The nanobody covers a largely hydrophobic surface on an SDR family NAD(P)-dependent oxidoreductase from Gammaproteobacteria, where a helix lies beside strands and loops. All structures and outcomes here are model predictions, untested by experiment.

Target sequence: MTRYVLRDRVIAITGATGGLGRAAAIALRGKGAKLVLLDLDRDSLNALAIDLGGPGVAAGWVADACSLQSLEAALKHAAGHFGGIDVVIAGAGIGSPESLESMEPAAFDRVVDINLNGVWRTFRAALPYVKARQGYLLAISSMAALAFAWSSSPRASGWGVFIRRSSRRR

Starting nanobody: QVQLQESGGGLVQAGGSLRLSCAASGSIDDIPAAGWYRQAPGKQREFVAISIFEVSLAAGSVKGRFTISRDNAKNTVYLQMNSLEPEDTAVYYCNVVVDSVLYWGQGTQVTVSA

Backbone model:
């Protein structure tokens, strides 16, 4: 059984300054990974990067999960900084405390756009870098608890898991 | 193909503990990610804990009380649940990623009485 060694891997995290993203960044840094921190607020990104050991091991870029072009630009700069990207964790998202009965359609559409389409945009933008490194594309979804990965192994046909939104197992 | 069998749910008093198990069987080479999710009646399924490679994370609402772990030799994922509260009452689902495919368990009921 092959295990993926995290030391010196370049791991990008969207939503990096949020609760889950920050916890993931800290834990992965503790395993020796180098971190690409992606989020919306520059000051929060800079503070986190400093806390994690500075630009030799952790650096932040502003990126908007709602914009494919924003993600592409950020990942290009990050790949230039660290020499490539091995893993991308899509952690950006917003919660919705409301039931389907009470939620306004526009609010629901926004949650889906960020939490589902944003994951797709993140993966699309990261795929060239991660494919070149035979790495992983992983997601933590707050809407349907979606998780999937891509591997370049001979068994995987590129990326075999597509995000399927489901609030219940069908 | 991979099948998941969840176990360990049940009724427990507030302050108690439970350990959920999720045994994966089938053709499995590696499990890069596994997680636990829960769904209370009338609510959306929500994240509880995830194991990504060697890194474990928990949702803020359960941090310090719930711990995900796994035994790779047995292809089994665990959720240790301590200091249970009535608000933790839900159906708990495990999932795993194998060969870029996401698999879900059928769920196990956890009920925490006051």
């Amino acid at each position: 059984m092959t295990r993926y060694v995290l030391r010196d891997r370049v791991i990008a995290i969207t939503g990096a300054t949020g609760g889950l993203g920050r916890a993931a960044a800290i834990a992965l840094r503790g395993k020796g990974a180098k971190l690409v921190l992606l989020d919306l607020d520059r000051d929060s990104l800079n503070a986190l990067a400093i806390d994690l050991g500075g630009p030799g091991v952790a650096a932040g870029w502003v990126a908007d999960a709602c914009s494919l072009q924003s993600l592409e630009a950020a990942l290009k700069h990050a790949a230039g900084h660290f020499g490539g990207i091995d893993v991308v964790i899509a952690g950006a998202g917003i919660g919705s405390p409301e039931s389907l009965e009470s939620m306004e359609p526009a609010a629901f559409d926004r949650v889906v756009d960020i939490n589902l389409n944003g994951v797709w945009r993140t993966f699309r933008a990261a795929l060239p870098y991660v494919k070149a490194r035979q790495g992983y594309l992983l997601a933590i979804s707050s809407m349907a608890a979606l998780a999937f990965a891509w591997s370049s192994s001979p068994r995987a046909s590129g990326w075999g898991v597509f995000i399927r939104r489901s609030s219940r197992r069908r | 193909q991979v099948q998941l069998q969840e176990s360990g749910g049940g009724l427990v008093q507030a302050g108690g503990s439970l350990r959920l198990s999720c045994a994966a069987s089938g053709s499995i080479d590696d499990i890069p990610a596994a997680g636990w999710y829960r769904q209370a009646p009338g609510k959306q399924r929500e994240f509880v804990a995830i194991s990504i490679f060697e890194v474990s994370l928990a949702a803020g609402s359960v941090k310090g009380r719930f711990t995900i772990s796994r035994d790779n030799a047995k292809n089994t994922v665990y959720l240790q649940m301590n200091s249970l509260e009535p608000e933790d009452t839900a159906v708990y689902y495990c999932n795993v990623v194998v060969d870029s495919v996401l698999y879900w368990g059928q769920g196990t009921q956890v009920t925490v009485s006051a």

Numbering is sequential along each chain, not by an antibody scheme. The binder's CDR2 covers the helix and strands, with framework residues F47, Y37 and W104 alongside. Edited residues belong to the binder, and their partners to the target. Each variant is compared with the working design, the best so far, whose edits it inherits.

L102I alters a CDR3 leucine that grazes V161. The predicted outcome for binding is essentially no change. Isoleucine meets G160 and V161, but the binder shifts and its E54 loses a salt bridge to the target's K31, so gains and losses may cancel.

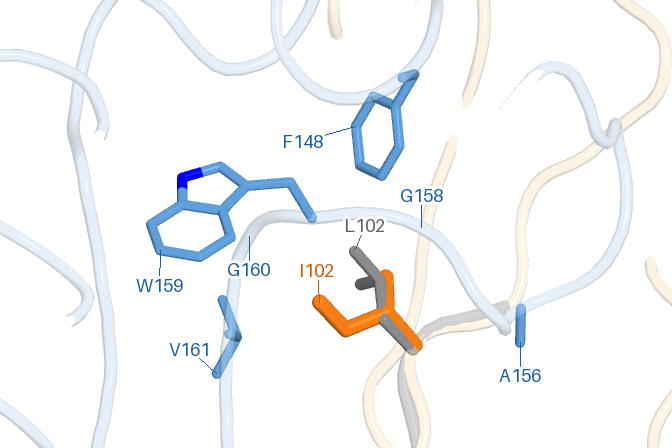
L102I near target G160 and V161, with the old binder laid onto the new pose, the old side chain gray, the new one orange and target residues blue. Throughout, dashed lines are the polar contacts of just the one model drawn; some don't hold up in repeat predictions, and the text doesn't count them.

P32L replaces a CDR1 proline resting on Y136, while V97I enlarges a CDR3 valine with no steady partner. With these edits, the complex should be about as stable as before. Leucine keeps Y136 and isoleucine finds nothing, so the extra carbon apparently buries little.

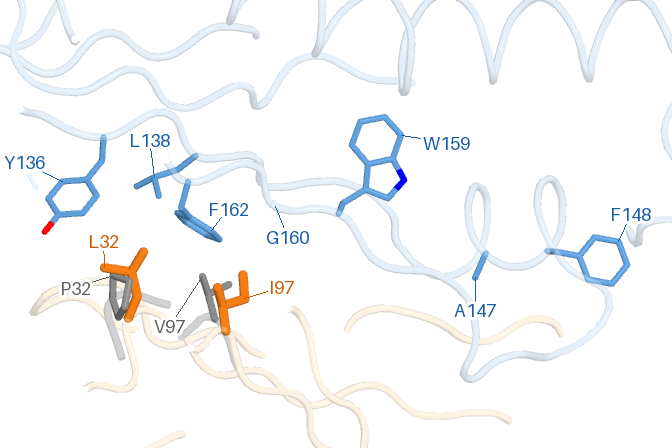
P32L and V97I with target Y136, A147 and F148.

V97I next accompanies S100A, at another CDR3 position without lasting contact. The modelled complex is about equally stable. I97 reaches A149, A100 reaches W150, and the binder's E54 trades K31 for R3, an exchange that evidently brings no net benefit.

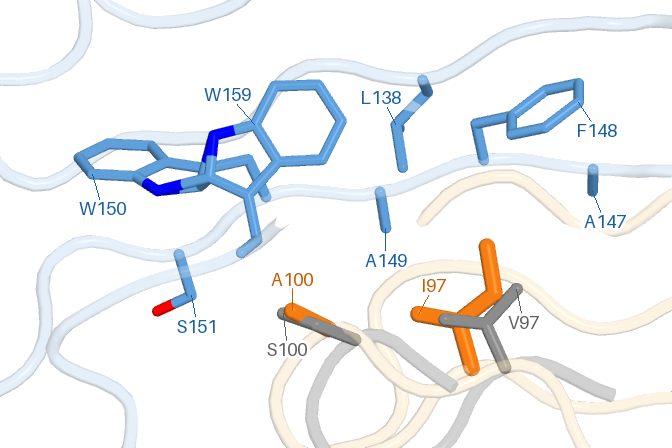
V97I and S100A with target A149 and W150.

F53Y adds a hydroxyl to the CDR2 ring nestled among Y4, L6, V87, Y136 and L138, and L102I again alters the residue skimming V161. The predicted outcome is a steep decline, with no reliable placement of the binder. Since L102I alone is neutral, suspicion falls on the hydroxyl, which may be costly to bury in this greasy pocket.

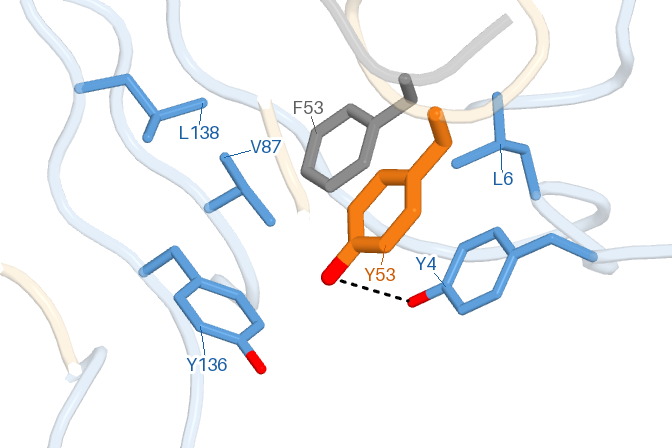
F53Y with target Y4, L6, V87, Y136 and L138.

V55L lengthens a CDR2 side chain lying against helix residues A27 and L28, and S100M replaces the unengaged serine. Given both, the complex is expected to be less stable. Its arrangement is uncertain, so crowding against the helix is only a possibility, and either edit could be responsible.

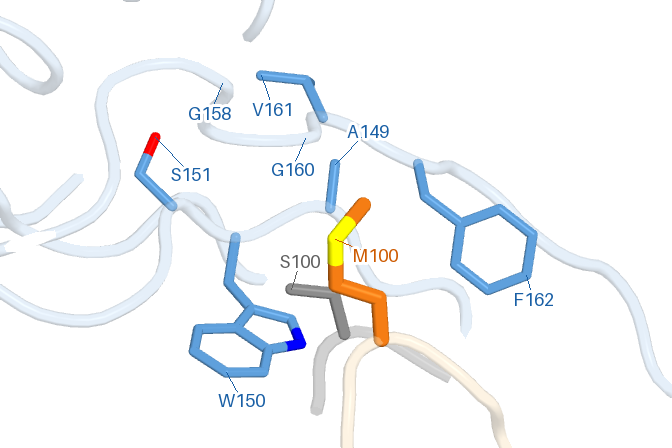
S100M with target W150, G160 and V161.

F53V, on its own, shrinks the residue in the pocket between Y4 and L138. The modelled complex is far less stable and has no dependable geometry. Valine is hydrophobic too, so the loss suggests that the pocket needs the ring's size and shape.

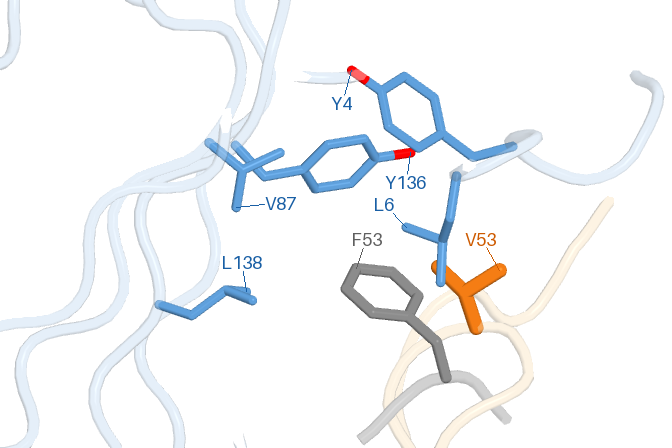
F53V with target Y4, V87 and L138.

V98K puts a charge on a CDR3 position with no steady partner, and L102S removes the leucine brushing V161. The predicted outcome is an improvement. Neither new residue holds a contact, but the binder resettles, bringing its P32 against I163 and its Y37 against G160 and V161. Polar side chains may suit these exposed positions, though their shares cannot be separated. Both edits enter the working design.

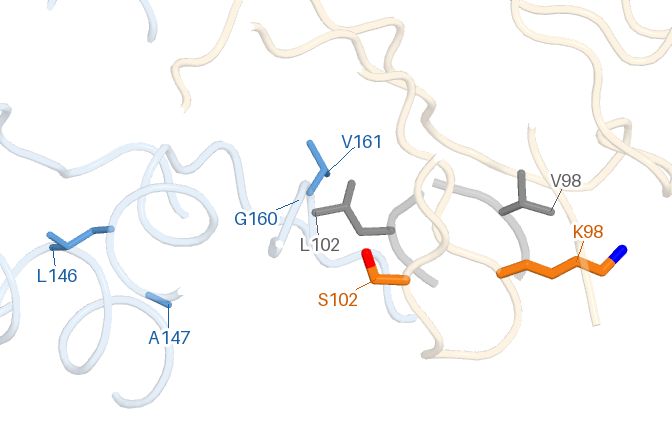
V98K and L102S with target A147, G160 and V161.

F53K puts lysine in place of the pocket ring, while S100N replaces a serine now hydrogen-bonded to R164. Assuming the binder acquires both, the predicted complex will be much less stable. No trustworthy pose emerges. Burying a charge is probably expensive, although the serine's bond may matter too.

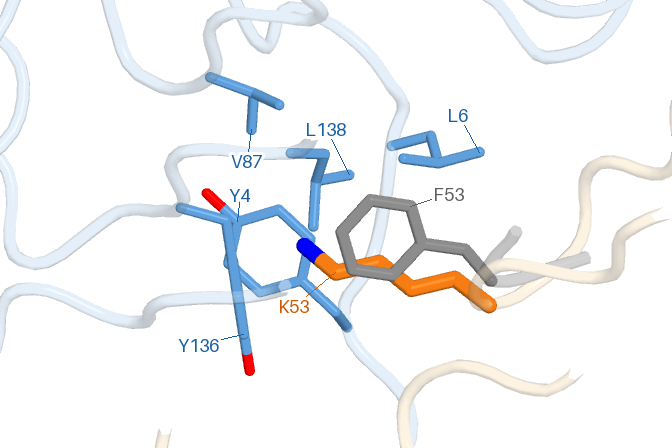
F53K, laid onto the earlier pose, with target L6, V87 and L138.

F53I exchanges the same ring for a branched chain, and N95W replaces a CDR3 asparagine hydrogen-bonded to the backbone of V161. Following these edits, the computed complex is far less stable, and the binder's position is unresolved. Isoleucine may underfill the pocket, while tryptophan could obstruct the close approach that asparagine allows.

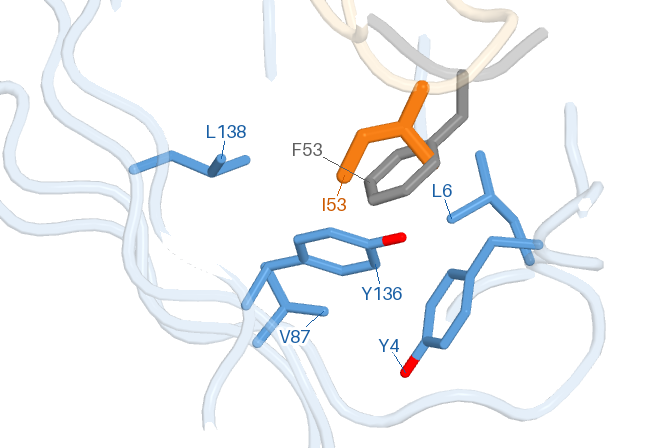
F53I with target Y4, V87 and Y136.

The pocket edit F53I is now paired with P32I, where proline touches Y136 and I163. Predicted binding declines sharply. I32 retains only Y136, while I53 occupies the pocket but misses Y136, and the binder's Y37 leaves G160 and V161. This fits incomplete filling of the pocket, though P32I may contribute.

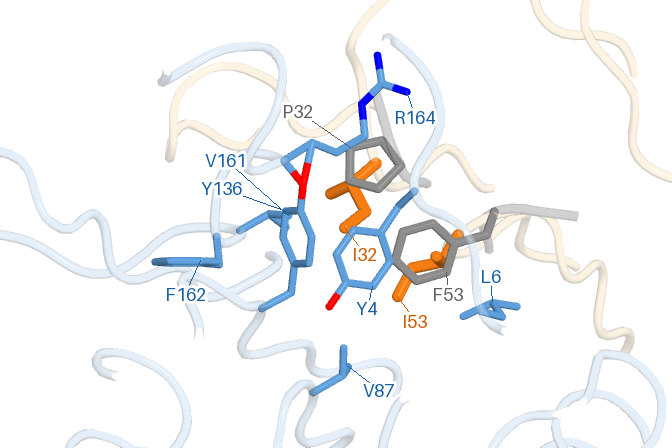
F53I and P32I with target Y4, V87 and Y136.

A33I enlarges a CDR1 alanine that touches I163. With this edit, the complex should be about as stable as before. Isoleucine reaches L138, but the binder's Y37 and I50 come away from V161, plausibly offsetting the gain.

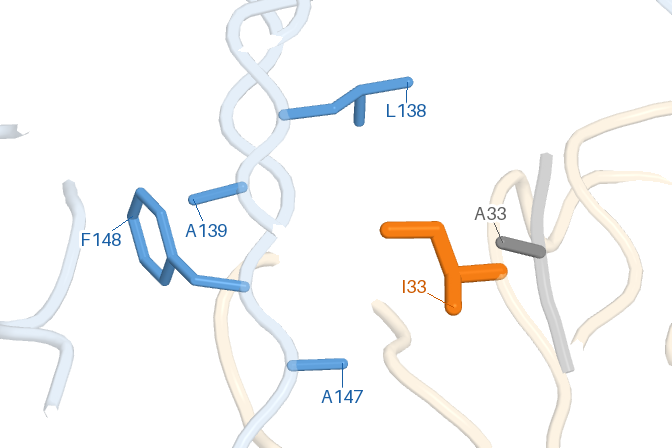
A33I with target L138 and A139, the old binder laid onto the new pose.

A33L tries leucine at that site beside I163, together with I31V, which trims a residue lacking steady contact. The modelled complex is more stable. L33 settles on I140 and V31 stays unengaged, while the binder's E54 salt bridge and N95 hydrogen bond are lost. Leucine's fit against I140 may outweigh those losses, but neither edit is tested alone. Both are carried forward.

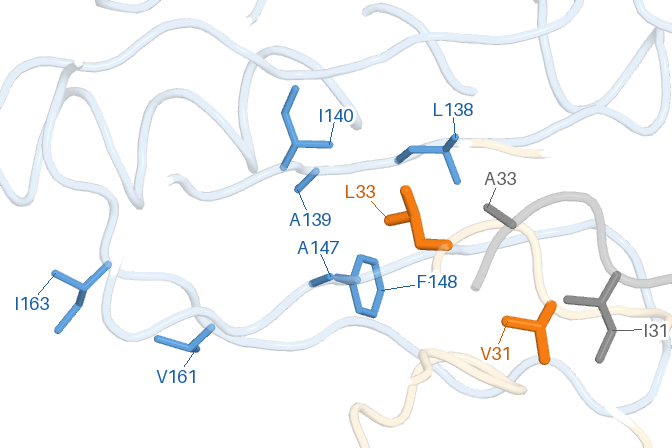
I31V and A33L with target L138, I140 and I163.

D30Y replaces an unengaged CDR1 aspartate, and I50M a CDR2 isoleucine resting on I140. Binding is predicted to stay about the same. Tyrosine finds T2, and methionine adds L20 while keeping I140. Why the additional contact brings no benefit is unclear.

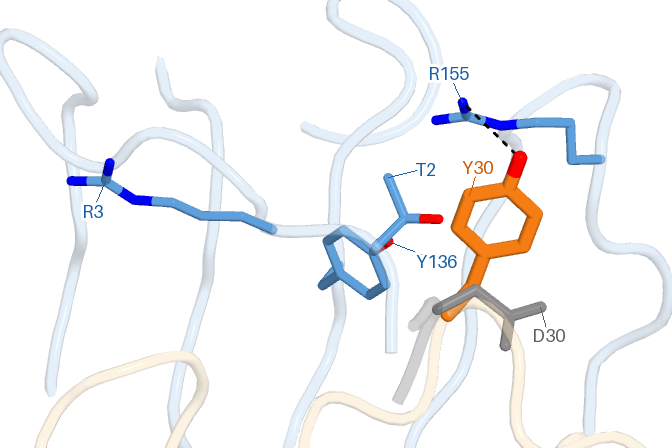
D30Y with target T2 and R3.

D30S alters that same free aspartate, while I52T changes a CDR2 residue in light contact with A24, I89, L138 and I140. With both, the complex is expected to be much less stable. The binder cannot be placed with assurance. A hydroxyl among these nonpolar neighbors is the likelier cause, though D30S is not excluded.

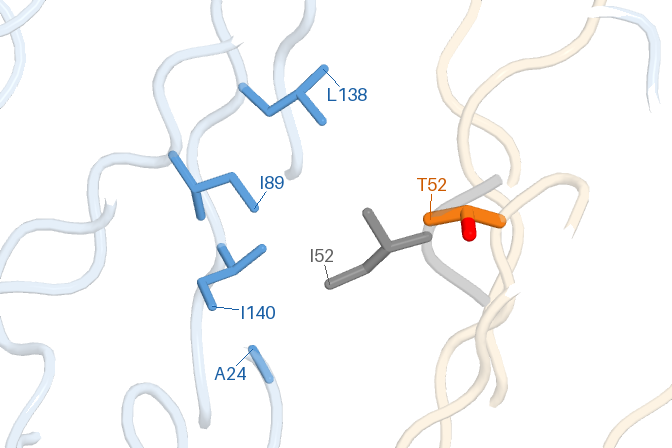
I52T, laid onto the earlier pose, with target A24, I89, L138 and I140.

D29Y replaces another CDR1 aspartate without a steady partner, and L33K the leucine on I140. The computed complex is about equally stable. Tyrosine touches M1, while K33 and the binder's Y37 hydrogen-bond to the backbone of A139 and I140, respectively. Polar bonds may thus compensate for the leucine's hydrophobic contact.

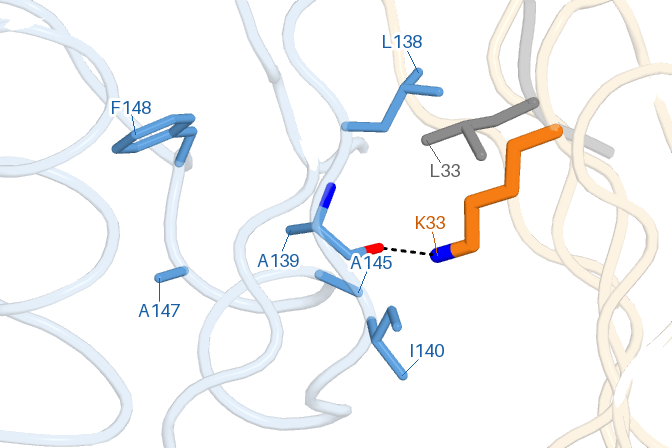
L33K with target A139 and I140.

V97P introduces proline at the CDR3 valine, which still has no lasting contact. The predicted outcome is an improvement. Proline lies against A147 and F148, and the binder's S102 gains a hydrogen bond to the backbone of A147. Because isoleucine brought no gain here in earlier pairings, proline probably helps by shaping the loop. It joins the working design.

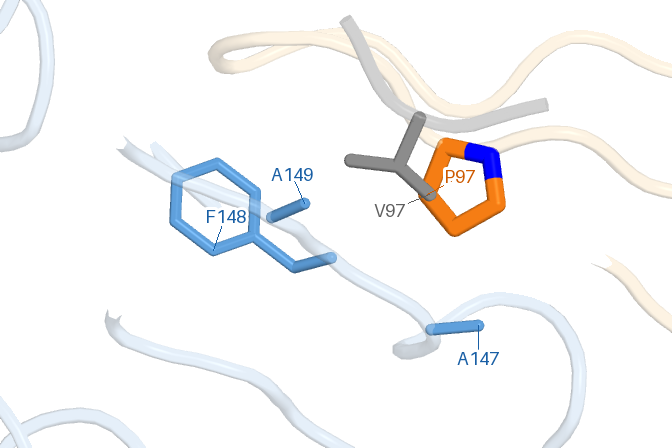
V97P with target A147, F148 and A149.

F53Y returns to the pocket, with V101F at a CDR3 valine grazing F148. Given these edits, the complex should be far less stable. Y53 keeps Y4, L6 and V87 but loses Y136 and L138, and F101 only skims I163. The binder's L33 and I52 also leave I140. The hydroxyl may unseat the ring, although V101F could share the blame.

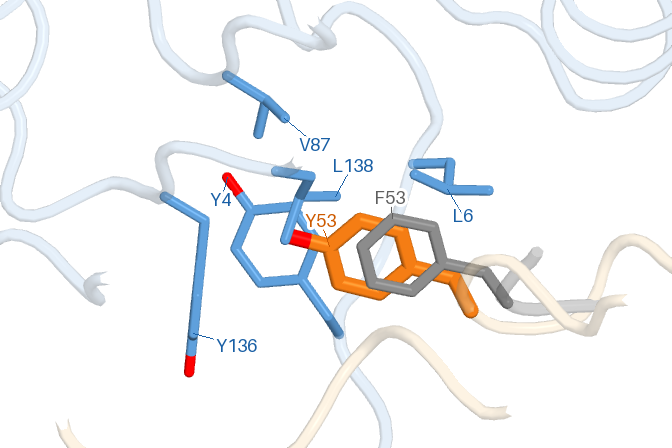
F53Y with target Y4, L6, V87, Y136 and L138.

P97F replaces the proline against A147 and F148, and S102F the serine bonded to the backbone of A147. The modelled complex is much less stable. F97 finds no steady partner, F102 merely brushes V161, and the binder's S100 loses F148. The large rings probably disrupt a loop that fits through compact residues.

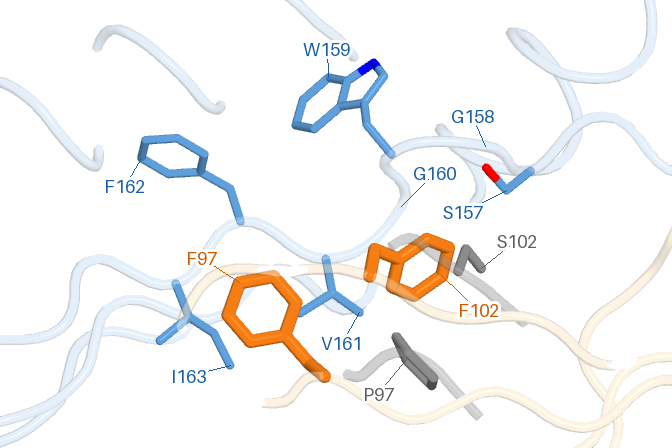
P97F and S102F with target G160, V161 and F162.

The best design carries I31V, A33L, V97P, V98K and L102S. It is predicted to bind far better than the starting nanobody, with a confidently modelled interface.

Final nanobody: QVQLQESGGGLVQAGGSLRLSCAASGSIDDVPLAGWYRQAPGKQREFVAISIFEVSLAAGSVKGRFTISRDNAKNTVYLQMNSLEPEDTAVYYCNVPKDSVSYWGQGTQVTVSA

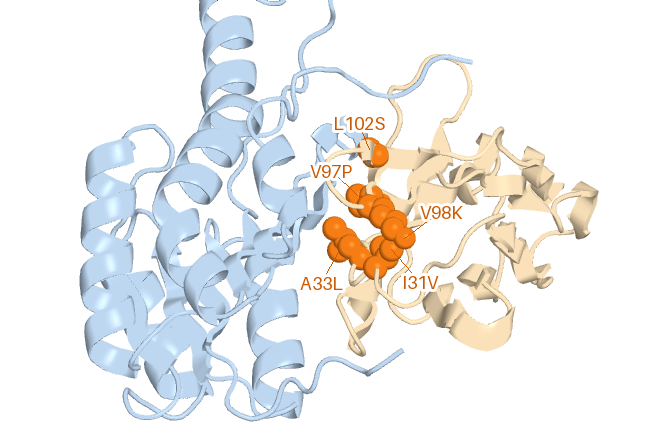
The final complex, with the target pale blue, the binder pale orange and side chains that differ from the start as orange spheres.

Above all, the predictions favor phenylalanine at binder position 53, filling the target pocket of Y4, L6, V87, Y136 and L138. Every variant with a smaller, hydroxylated or charged residue there fares far worse. Around it they favor a nonpolar face: binder F47, V55 and L57 along the target helix, I50 and I52 on I140, P32 on Y136 and L138, and Y37 and W104 on A144. Leucine at 33 also covers I140, although that position is more permissive. At the rim, the binder's E54 pairs with the target's R3.

In CDR3, the predictions favor proline at 97 against the target's A147 and F148, and serine at 102 bonding to the backbone of A147, with lysine accepted at 98. Paired edits argue more tentatively against a polar residue at 52, a longer one at 55, and bulky aromatics at 95, 97, 101 and 102. Added peripheral contacts, on their own, offer little predicted gain.